# Antibody substitutions against a 4-vinyl reductase 4VR domain-containing protein

The target, possibly a single domain of this protein: MKEFTFDELRQIDRTQLGDQVPLELFRAIRLIGMRQGLPLEGKGTTASIGRKIGESLPVTTLDELLHLFAELRIGLPQIVEQSERWMRIAIEDCFCKGLPVMEEKKVCDLEGAFLEGALGKLLGRKVSVRETKCNVCGDEHCEYEVRIYE

The starting antibody Fv: VH: QVQLQQSGPRLVRPSQTLSLTCAISGDSISRSFVLWSWIRQSPSRGLEWLGRTSYNTKWRNDYAVSVKSRITVNPDTSRNQFTLQLNSVTPEDTALYYCARLSVDVSRGSISYRPYWGQGTLVTVSS VL: QSALTQPASVSGSPGQSITISCTGTSSDVGGGLSVNWYQQHPDKAPKVLLYEVSRRASGVSSRFSGSKSGNTASLTISGLQAEDQADYHCSSFDRKEGRVFGGGTKLTVL

Structure prediction before any mutation:
């Protein structure tokens, strides 16, 4: 069976509604459907989905990957700190901005898995991404720690 | 090959503004996701990150908490350079100031981290 | 005051091993793997020696090794050589303060 490529998903012929859906629908899928509707708050499953999506992205550099985050309106990335196999990436204006602050919860694990999958595919190496800040925790933006293994 | 060339005065009086310039060759200050940074070094405080500017569709600045009320870092795209302004200096601001380009280049099968530093400017704050 | 505590100086004879400590808190050194070490010779900019606690930068001798336990990171130089005489700095990443540094350690080779 033929599977969709990411480039095919960008072919838009919705003449009345265009290429946009409201943010609340994405939030509902993520925070109600996946997080509340899957076992173990969607852990594991969310990571697998995110890595698969990340591996599908048509990018050849980190710059292209981060620009694509902005293009897809996932958020506005900034590199906070970096070294050869380690970096910290902030995502401003991410999908969770404006949600109520809650008990030390971080909700941007899918987006971290996008980075993990895309970088892992791009480099041919194991990459791990951990969420370190989130708007829902009361931070000013979302943030990730990225580690690239040999 | 990226090179960073610093310029600016080496003596500044207390309460005045310290201004330094970092000129870039071999790269563009508008390259996305590059951290154009200022770091200083003194015997009493060691190395100290002061702040940076970076471009991603718009300019963004981040400053160390210790100097946030007094510091400005400005890109200048027409001259391909960036500046440090530190207001209301005291003798505690006497230090060796460095500009730096901090970035990681990641492409298919390749990762490269090559930090570039300016030559350093020793700035003395005294009357 | 620097955010991380290093000894001001350490000395050793050629061929010995020496260790330089870097002590922080649970929010920086104790909170992750973002510990870097830098070597700085006189009149030169610092260069990265180790990153991610123990990983050597490209071209760095295996005589340099790193570790951490709790809130303290350590740089060990084995087989000390005259050219190792330099200043050594540690850094870590604090969730609120960003990249923080130690005060530096002057290594003298006797």
């Amino acid at each position: 069976m033929k599977e969709f490529t990411f480039d095919e998903l960008r072919q838009i012929d919705r003449t009345q509604l265009g290429d946009q859906v409201p943010l609340e629908l994405f939030r509902a899928i993520r925070l109600i459907g996946m997080r509340q509707g899957l076992p173990l708050e969607g852990k594991g499953t969310t990571a697998s989905i995110g890595r698969k999506i990340g591996e599908s992205l048509p990018v050849t550099t980190l710059d292209e990957l981060l620009h694509l985050f902005a293009e897809l309106r996932i958020g506005l990335p900034q590199i906070v700190e970096q070294s050869e196999r380690w970096m910290r990436i902030a995502i401003e204006d991410c999908f969770c901005k404006g949600l109520p602050v809650m008990e030390e919860k971080k909700v941007c694990d899918l987006e971290g898995a996008f980075l993990e999958g895309a970088l892992g595919k791009l480099l041919g190496r194991k990459v791990s991404v951990r969420e370190t800040k989130c708007n829902v925790c009361g931070d000013e933006h979302c943030e990730y720690e990225v580690r690239i293994y040999e | 090959q990226v090179q960073l060339q610093q310029s600016g005065p080496r003596l500044v009086r207390p309460s005045q503004t310290l201004s330094l310039t970092c000129a870039i060759s071999g790269d563009s200050i508008s390259r996305s996701f590059v951290l154009w940074s200022w770091i200083r070094q003194s015997p009493s405080r060691g190395l100290e990150w002061l702040g940076r500017t970076s471009y991603n569709t718009k300019w963004r600045n981040d400053y160390a908490v210790s100097v946030k009320s007094r510091i400005t870092v400005n890109p200048d795209t027409s001259r391909n350079q960036f500046t440090l302004q530190l207001n209301s200096v005291t003798p505690e601001d006497t230090a060796l100031y460095y500009c730096a380009r901090l970035s990681v280049d990641v492409s298919r099968g390749s990762i490269s981290y090559r930090p570039y530093w300016g030559q350093g400017t020793l700035v003395t704050v005294s009357s | 005051q620097s955010a991380l505590t290093q000894p001001a100086s350490v000395s050793g004879s050629p061929g010995q091993s020496i260790t330089i400590s870097c002590t922080g808190t649970s929010s920086d050194v104790g909170g992750g793997l973002s510990v870097n070490w830098y070597q700085q010779h006189p009149d030169k900019a610092p260069k990265v020696l180790l990153y991610e606690v123990s990983r050597r930068a490209s071209g760095v001798s295996s005589r340099f090794s790193g570790s951490k336990s709790g809130n303290t990171a350590s740089l060990t130089i084995s087989g000390l050589q005259a050219e190792d005489q330099a200043d050594y700095h540690c850094s870590s990443f604090d969730r609120k303060e960003g990249r923080v540094f130690g005060g530096g350690t002057k290594l003298t080779v006797l």

The site on the target spans a helical patch (Leu62, Asp63, Leu66 and His67, with Leu122 and Leu123 nearby), a strand from Leu76 to Gln82, and the loop from Ser83 to Arg85. Target Trp86, Arg88, Glu92 and Arg147 extend it across further strands.

HC and LC mark the antibody's heavy and light chains, each numbered sequentially. Every structure and outcome here is computed by a structure prediction model, and none comes from a binding experiment. Each mutant is compared with the working design, the best so far, which at first is the starting Fv.

## 1. LC Glu52→Trp

Q: LC Glu52, in CDR-L2, only grazes target Arg85. What happens when tryptophan replaces it?

A: Predicted affinity falls sharply, and the substitution is dropped. The mutant has no reliable pose from which to read contacts. Losing a negative charge near target Arg85 and adding a bulky ring may both hurt.

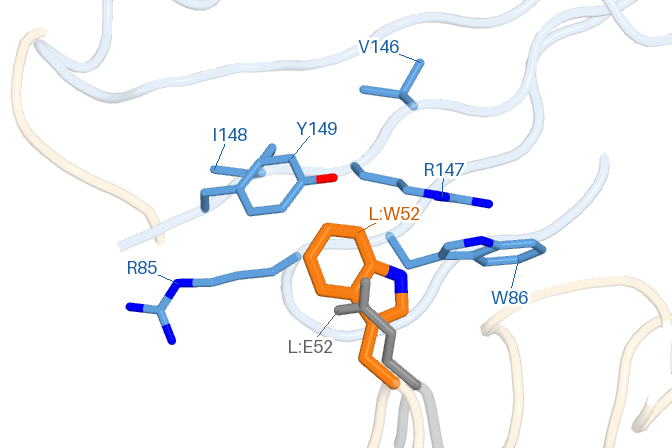
LC Glu52→Trp near target Arg85, Trp86 and Arg147, with the old side chain gray, the new one orange and target residues blue. These views use one predicted model apiece and draw its polar contacts as dashes; some don't hold up in repeat predictions, and the text doesn't count them.

## 2. LC Glu52→Gln

Q: Glutamine is about the size of glutamate but neutral. How does it fare at LC 52, on the edge of target Arg85?

A: Predicted affinity falls, so glutamate stays. The pose is again uncertain. Since the shape hardly changes, charge probably matters here, and tryptophan's bulk may have added a further penalty.

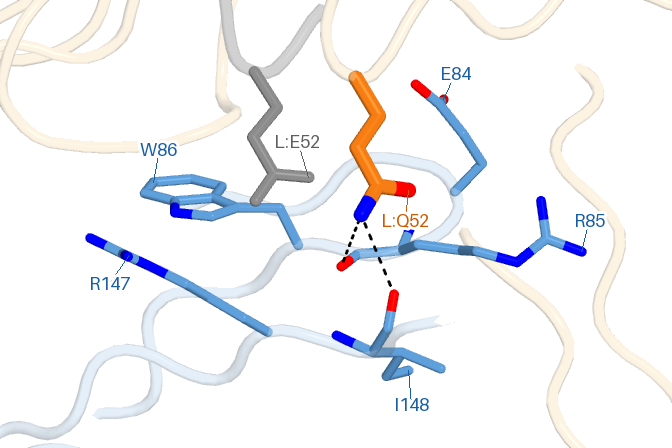
LC Glu52→Gln near target Glu84, Arg85 and Trp86.

## 3. LC Tyr51→Asp + LC Glu52→Phe

Q: Framework residue LC Tyr51 rests against target Glu84, while LC Glu52 brushes target Arg85. What do aspartate and phenylalanine do in their places?

A: They bring a large fall in predicted affinity, and neither is kept. The complex cannot be placed with confidence. Aspartate may repel target Glu84, and LC 52 again trades its charge for a ring, but the two effects cannot be separated.

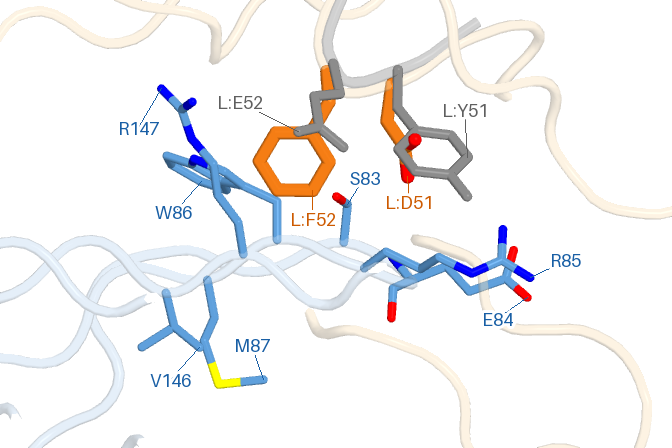
LC Tyr51→Asp + LC Glu52→Phe, laid onto the working design's pose, with target Ser83, Glu84, Arg85 and Trp86.

## 4. HC Ser107→Leu + LC Arg95→Tyr

Q: HC Ser107, in CDR-H3, skims target Thr60, Thr61, Leu122 and Leu123. LC Arg95, in CDR-L3, has no consistent partner. What follows from leucine and tyrosine here?

A: Predicted affinity is about the same, and the working design stands. HC Leu107 makes no lasting contact, and LC Tyr95 just reaches target Arg88 and Lys133. Elsewhere, LC Leu33 gains target Trp86 and LC Glu52 hydrogen-bonds to target Ser83, while CDR-H3 loses backbone bonds to target Thr60 and Leu62 and packing against Leu123. These changes may cancel.

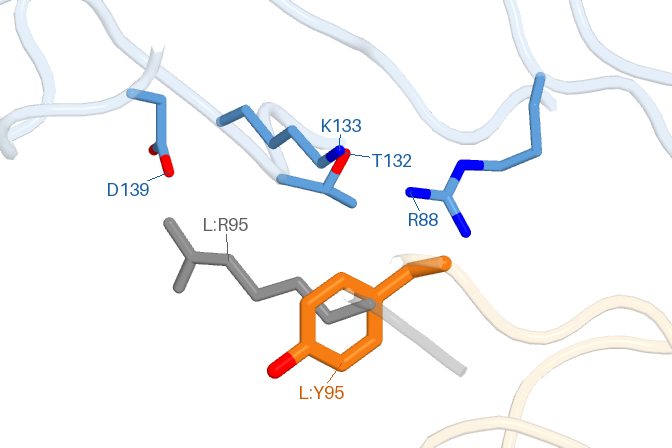
LC Arg95→Tyr near target Arg88, Thr132 and Lys133.

## 5. HC Ile111→Tyr + LC Arg99→His

Q: HC Ile111, in CDR-H3, lies against target Glu84, Leu123 and Ile148. LC Arg99, in CDR-L3, lightly touches target Glu81. How do tyrosine and histidine compare?

A: With this pair, predicted affinity falls, and both are discarded. No dependable pose emerges. Tyrosine may crowd the space that isoleucine fills, or the shorter, mostly neutral histidine may lose an attraction to target Glu81.

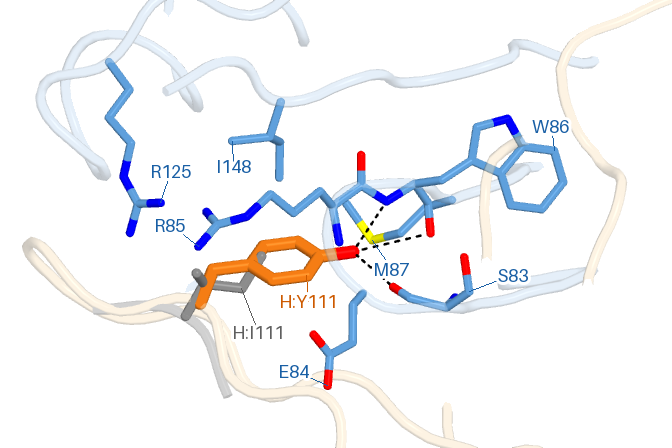
HC Ile111→Tyr near target Glu84, Arg125 and Ile148.

## 6. HC Leu102→Gln

Q: HC Leu102, in CDR-H3, makes only glancing contact with target Gln82. What does glutamine change?

A: Predicted affinity rises, and this mutant becomes the working design. HC Gln102 hydrogen-bonds to the backbone of target Gln82, and its own backbone bonds to that residue too. The likely advantage is that an amide can pair with exposed polar groups on the strand, which leucine's side chain cannot do.

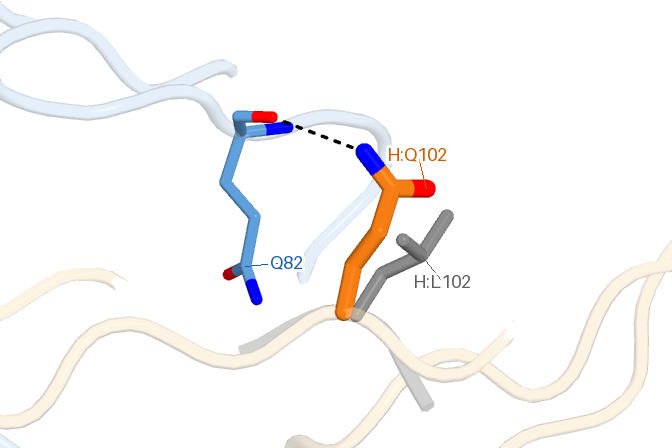
HC Leu102→Gln beside target Gln82.

## 7. HC Phe33→Thr + HC Asn56→Leu

Q: HC Phe33, in CDR-H1, covers target Asp63, Leu66, His67, Pro77 and Ile79. HC Asn56, in CDR-H2, hydrogen-bonds to the backbone of target Pro77. What comes of threonine and leucine at these positions?

A: The pair raises predicted affinity, and both are carried forward. HC Thr33 still touches target Asp63 and Ile79, and its backbone bonds to target Gln82. HC Leu56 takes over target Leu66, His67 and Pro77, with a backbone bond to His67. HC Ser32 gains a hydrogen bond to target Asp63, and LC Glu52 gains one to target Ser83 while nearing the like-charged Glu84.

Two smaller side chains may fit this largely nonpolar patch better than one ring, though neither substitution can be credited alone.

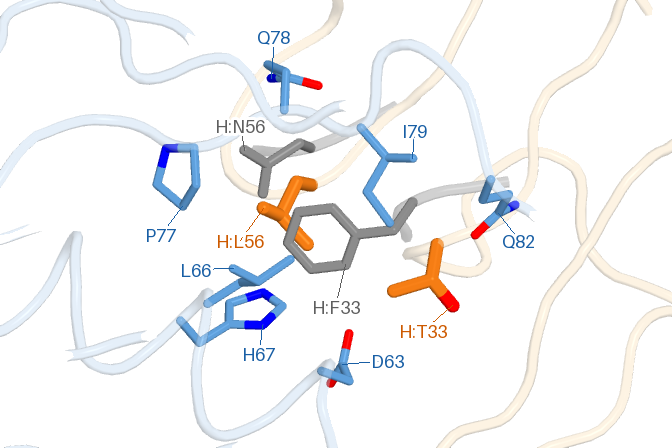
HC Phe33→Thr + HC Asn56→Leu with target Asp63, Leu66, His67, Pro77 and Ile79.

## 8. HC Ser107→Gly + LC Phe93→Leu

Q: HC Ser107 still skims target Thr60, Thr61, Leu122 and Leu123. LC Phe93, in CDR-L3, sits against target Val80, Glu81, Trp86 and Arg88. What is the effect of shrinking both?

A: Predicted affinity falls, and the working design is retained. Both new residues keep the same neighbours, and LC Arg95 even adds hydrogen bonds to target Thr132 and Lys133, so the contacts do not explain the loss. Leucine may match target Trp86 and Arg88 less well than a flat ring, or glycine may loosen CDR-H3.

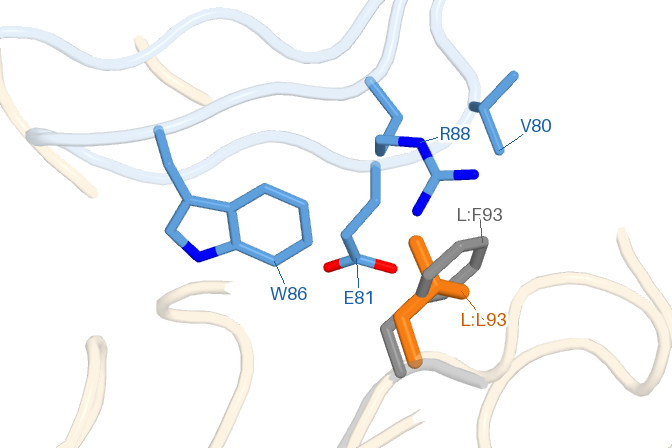
LC Phe93→Leu among target Val80, Glu81, Trp86 and Arg88.

## 9. HC Thr33→Leu

Q: HC Thr33 touches target Asp63 and Ile79 and bonds through its backbone to target Gln82. How does leucine perform there?

A: There is little change in predicted affinity, so threonine remains. HC Leu33 keeps those contacts and adds target Leu62, while HC Arg108 forms a backbone bond with target Thr60. The additions seem to bring no net benefit in this setting.

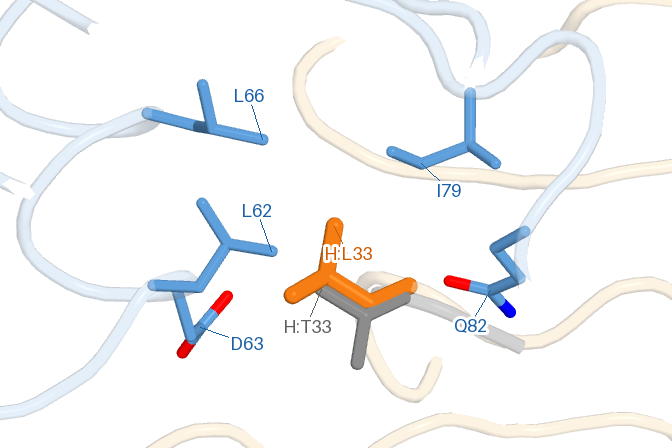
HC Thr33→Leu with target Leu62, Asp63, Ile79 and Gln82.

## 10. HC Lys58→Arg + LC Arg55→Lys

Q: HC Lys58, in CDR-H2, forms a salt bridge with target Glu92 and a backbone bond to target Gln78. LC Arg55, in CDR-L2, bridges to target Glu84 and Glu150 while lying against the like-charged Arg85. What if lysine and arginine are exchanged?

A: Predicted affinity holds roughly level, and the exchange is not adopted. All those contacts persist. HC Arg58 also reaches target Leu76 and HC Arg52 pairs with target Glu81, but LC Phe93 loses target Arg88 and LC Arg95 nears the positive target Arg130. Either basic residue apparently supplies the charge these salt bridges need.

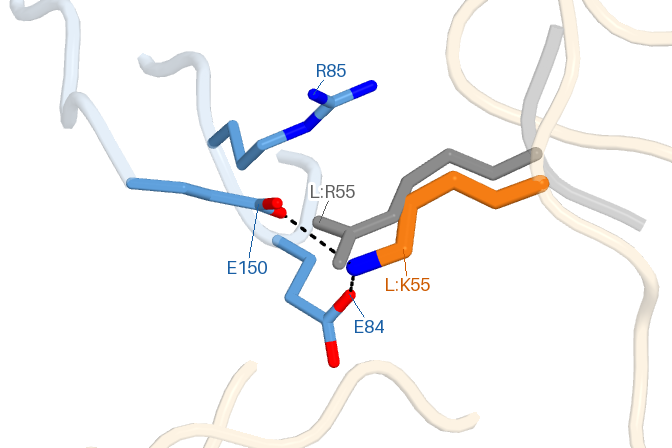
LC Arg55→Lys with target Glu84, Arg85 and Glu150.

## 11. LC Leu33→Phe

Q: LC Leu33, in CDR-L1, leans on target Arg85, Trp86 and Arg147. What does an aromatic ring do here?

A: It leaves predicted affinity essentially unchanged, and leucine stays. LC Phe33 keeps target Trp86 and Arg147 but trades Arg85 for Glu145. HC Arg52 gains a salt bridge to target Glu81, and HC Ile111 meets target Ile148. The surface facing LC 33 seems to accept either hydrophobic shape.

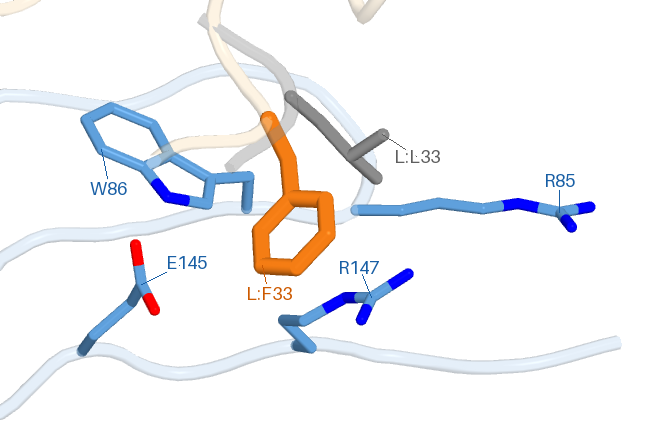
LC Leu33→Phe with target Arg85, Trp86, Glu145 and Arg147.

## 12. HC Ser112→His

Q: HC Ser112, in CDR-H3, has marginal contact with target Glu84. What happens with histidine?

A: Predicted affinity hardly moves, and serine is kept. Histidine also only grazes target Glu84, and neighbouring HC Tyr113 loses contact with target Ser83. HC 112 probably contributes little through its side chain.

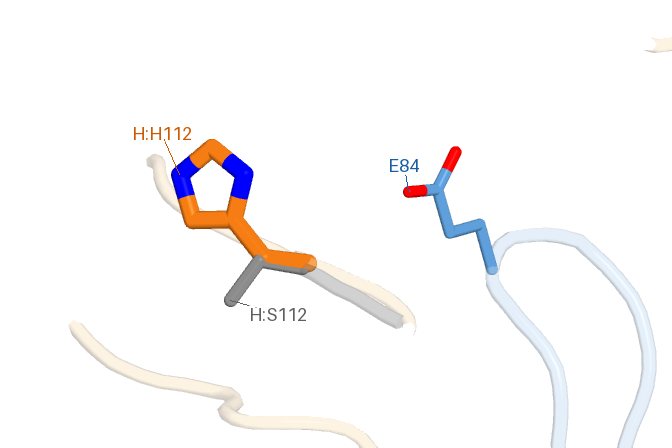
HC Ser112→His beside target Glu84.

## 13. HC Thr33→Leu + HC Val106→Ala

Q: HC Thr33 contacts target Asp63, Ile79 and Gln82. HC Val106, in CDR-H3, nestles against target Leu62 and Leu123 and pairs backbone to backbone with Leu62. How do leucine and alanine fare together?

A: Predicted affinity rises, and both enter the working design. HC Leu33 adds target Leu62 to its contacts. HC Ala106 lets go of target Leu123 but keeps its packing and backbone bond with Leu62.

Leucine alone made little difference in mutant 9, so alanine appears to matter, either by itself or in combination. Both touch target Leu62, and trimming one side chain may make room for the other.

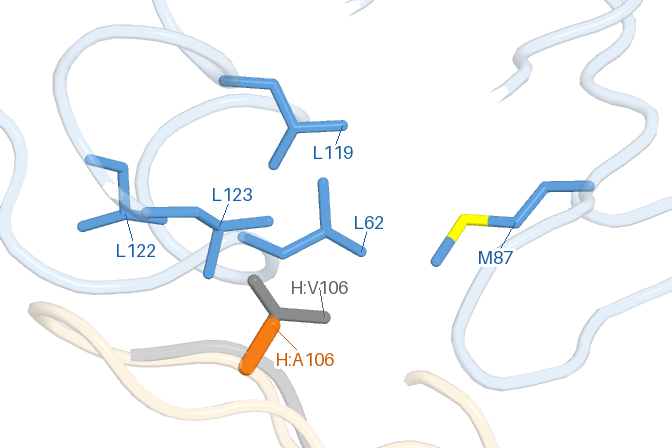
HC Val106→Ala near target Leu62, Leu122 and Leu123.

## 14. HC Val104→Ser

Q: HC Val104, in CDR-H3, presses against target Gln82 and Ser83. What results from a smaller, polar serine?

A: The result is a fall in predicted affinity, so valine stays. HC Ser104 keeps only target Gln82. Backbone hydrogen bonds also vanish between HC Gly109 and target Leu122, HC Tyr113 and target Glu84, and LC Glu52 and target Arg85. Valine's branched side chain may brace CDR-H3 and so support contacts beyond its own.

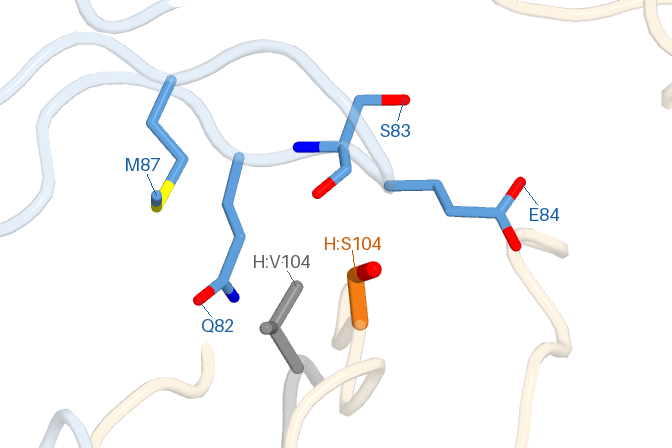
HC Val104→Ser with target Gln82, Ser83 and Glu84.

## The final design

The best design of the series: VH: QVQLQQSGPRLVRPSQTLSLTCAISGDSISRSLVLWSWIRQSPSRGLEWLGRTSYLTKWRNDYAVSVKSRITVNPDTSRNQFTLQLNSVTPEDTALYYCARQSVDASRGSISYRPYWGQGTLVTVSS VL: QSALTQPASVSGSPGQSITISCTGTSSDVGGGLSVNWYQQHPDKAPKVLLYEVSRRASGVSSRFSGSKSGNTASLTISGLQAEDQADYHCSSFDRKEGRVFGGGTKLTVL

This is mutant 13, which differs from the start by HC Phe33→Leu + HC Asn56→Leu + HC Leu102→Gln + HC Val106→Ala. Its predicted affinity is far higher than that of the starting Fv, and its interface is modelled with confidence.

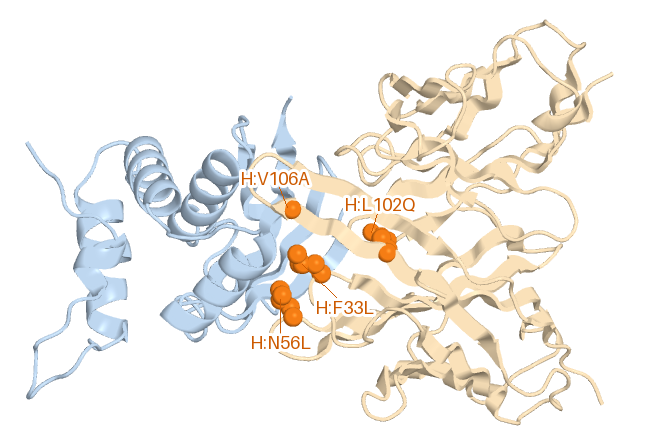
The whole final complex, with the target pale blue, the antibody pale orange and the side chains that differ from the start as orange spheres.

## What this target wants from a binder

At the target's helical patch, the predictions favor aliphatic side chains of matched size: leucines at HC 33 and HC 56, with alanine at HC 106. Around target Gln82, they favor a hydrogen-bonding amide at HC 102 and a branched, nonpolar valine at HC 104. The backbone of CDR-H3 adds bonds to target Thr60, Leu62 and Leu122.

The charged surface is best met in the models by opposite charges. LC Glu52 pairs with target Arg85 in the final complex, basic LC 55 with target Glu84 and Glu150, basic HC 58 and HC 60 with target Glu92, and HC Arg52 and LC Arg99 with target Glu81. LC 33 and HC 112 tolerate the alternatives tried.

The predictions disfavor removing the acid at LC 52, especially for a large ring, and placing serine at HC 104. They also support keeping LC Tyr51, LC Phe93, LC Arg99 and HC Ile111 and avoiding glycine at HC 107, though less firmly, because that evidence comes only from paired substitutions.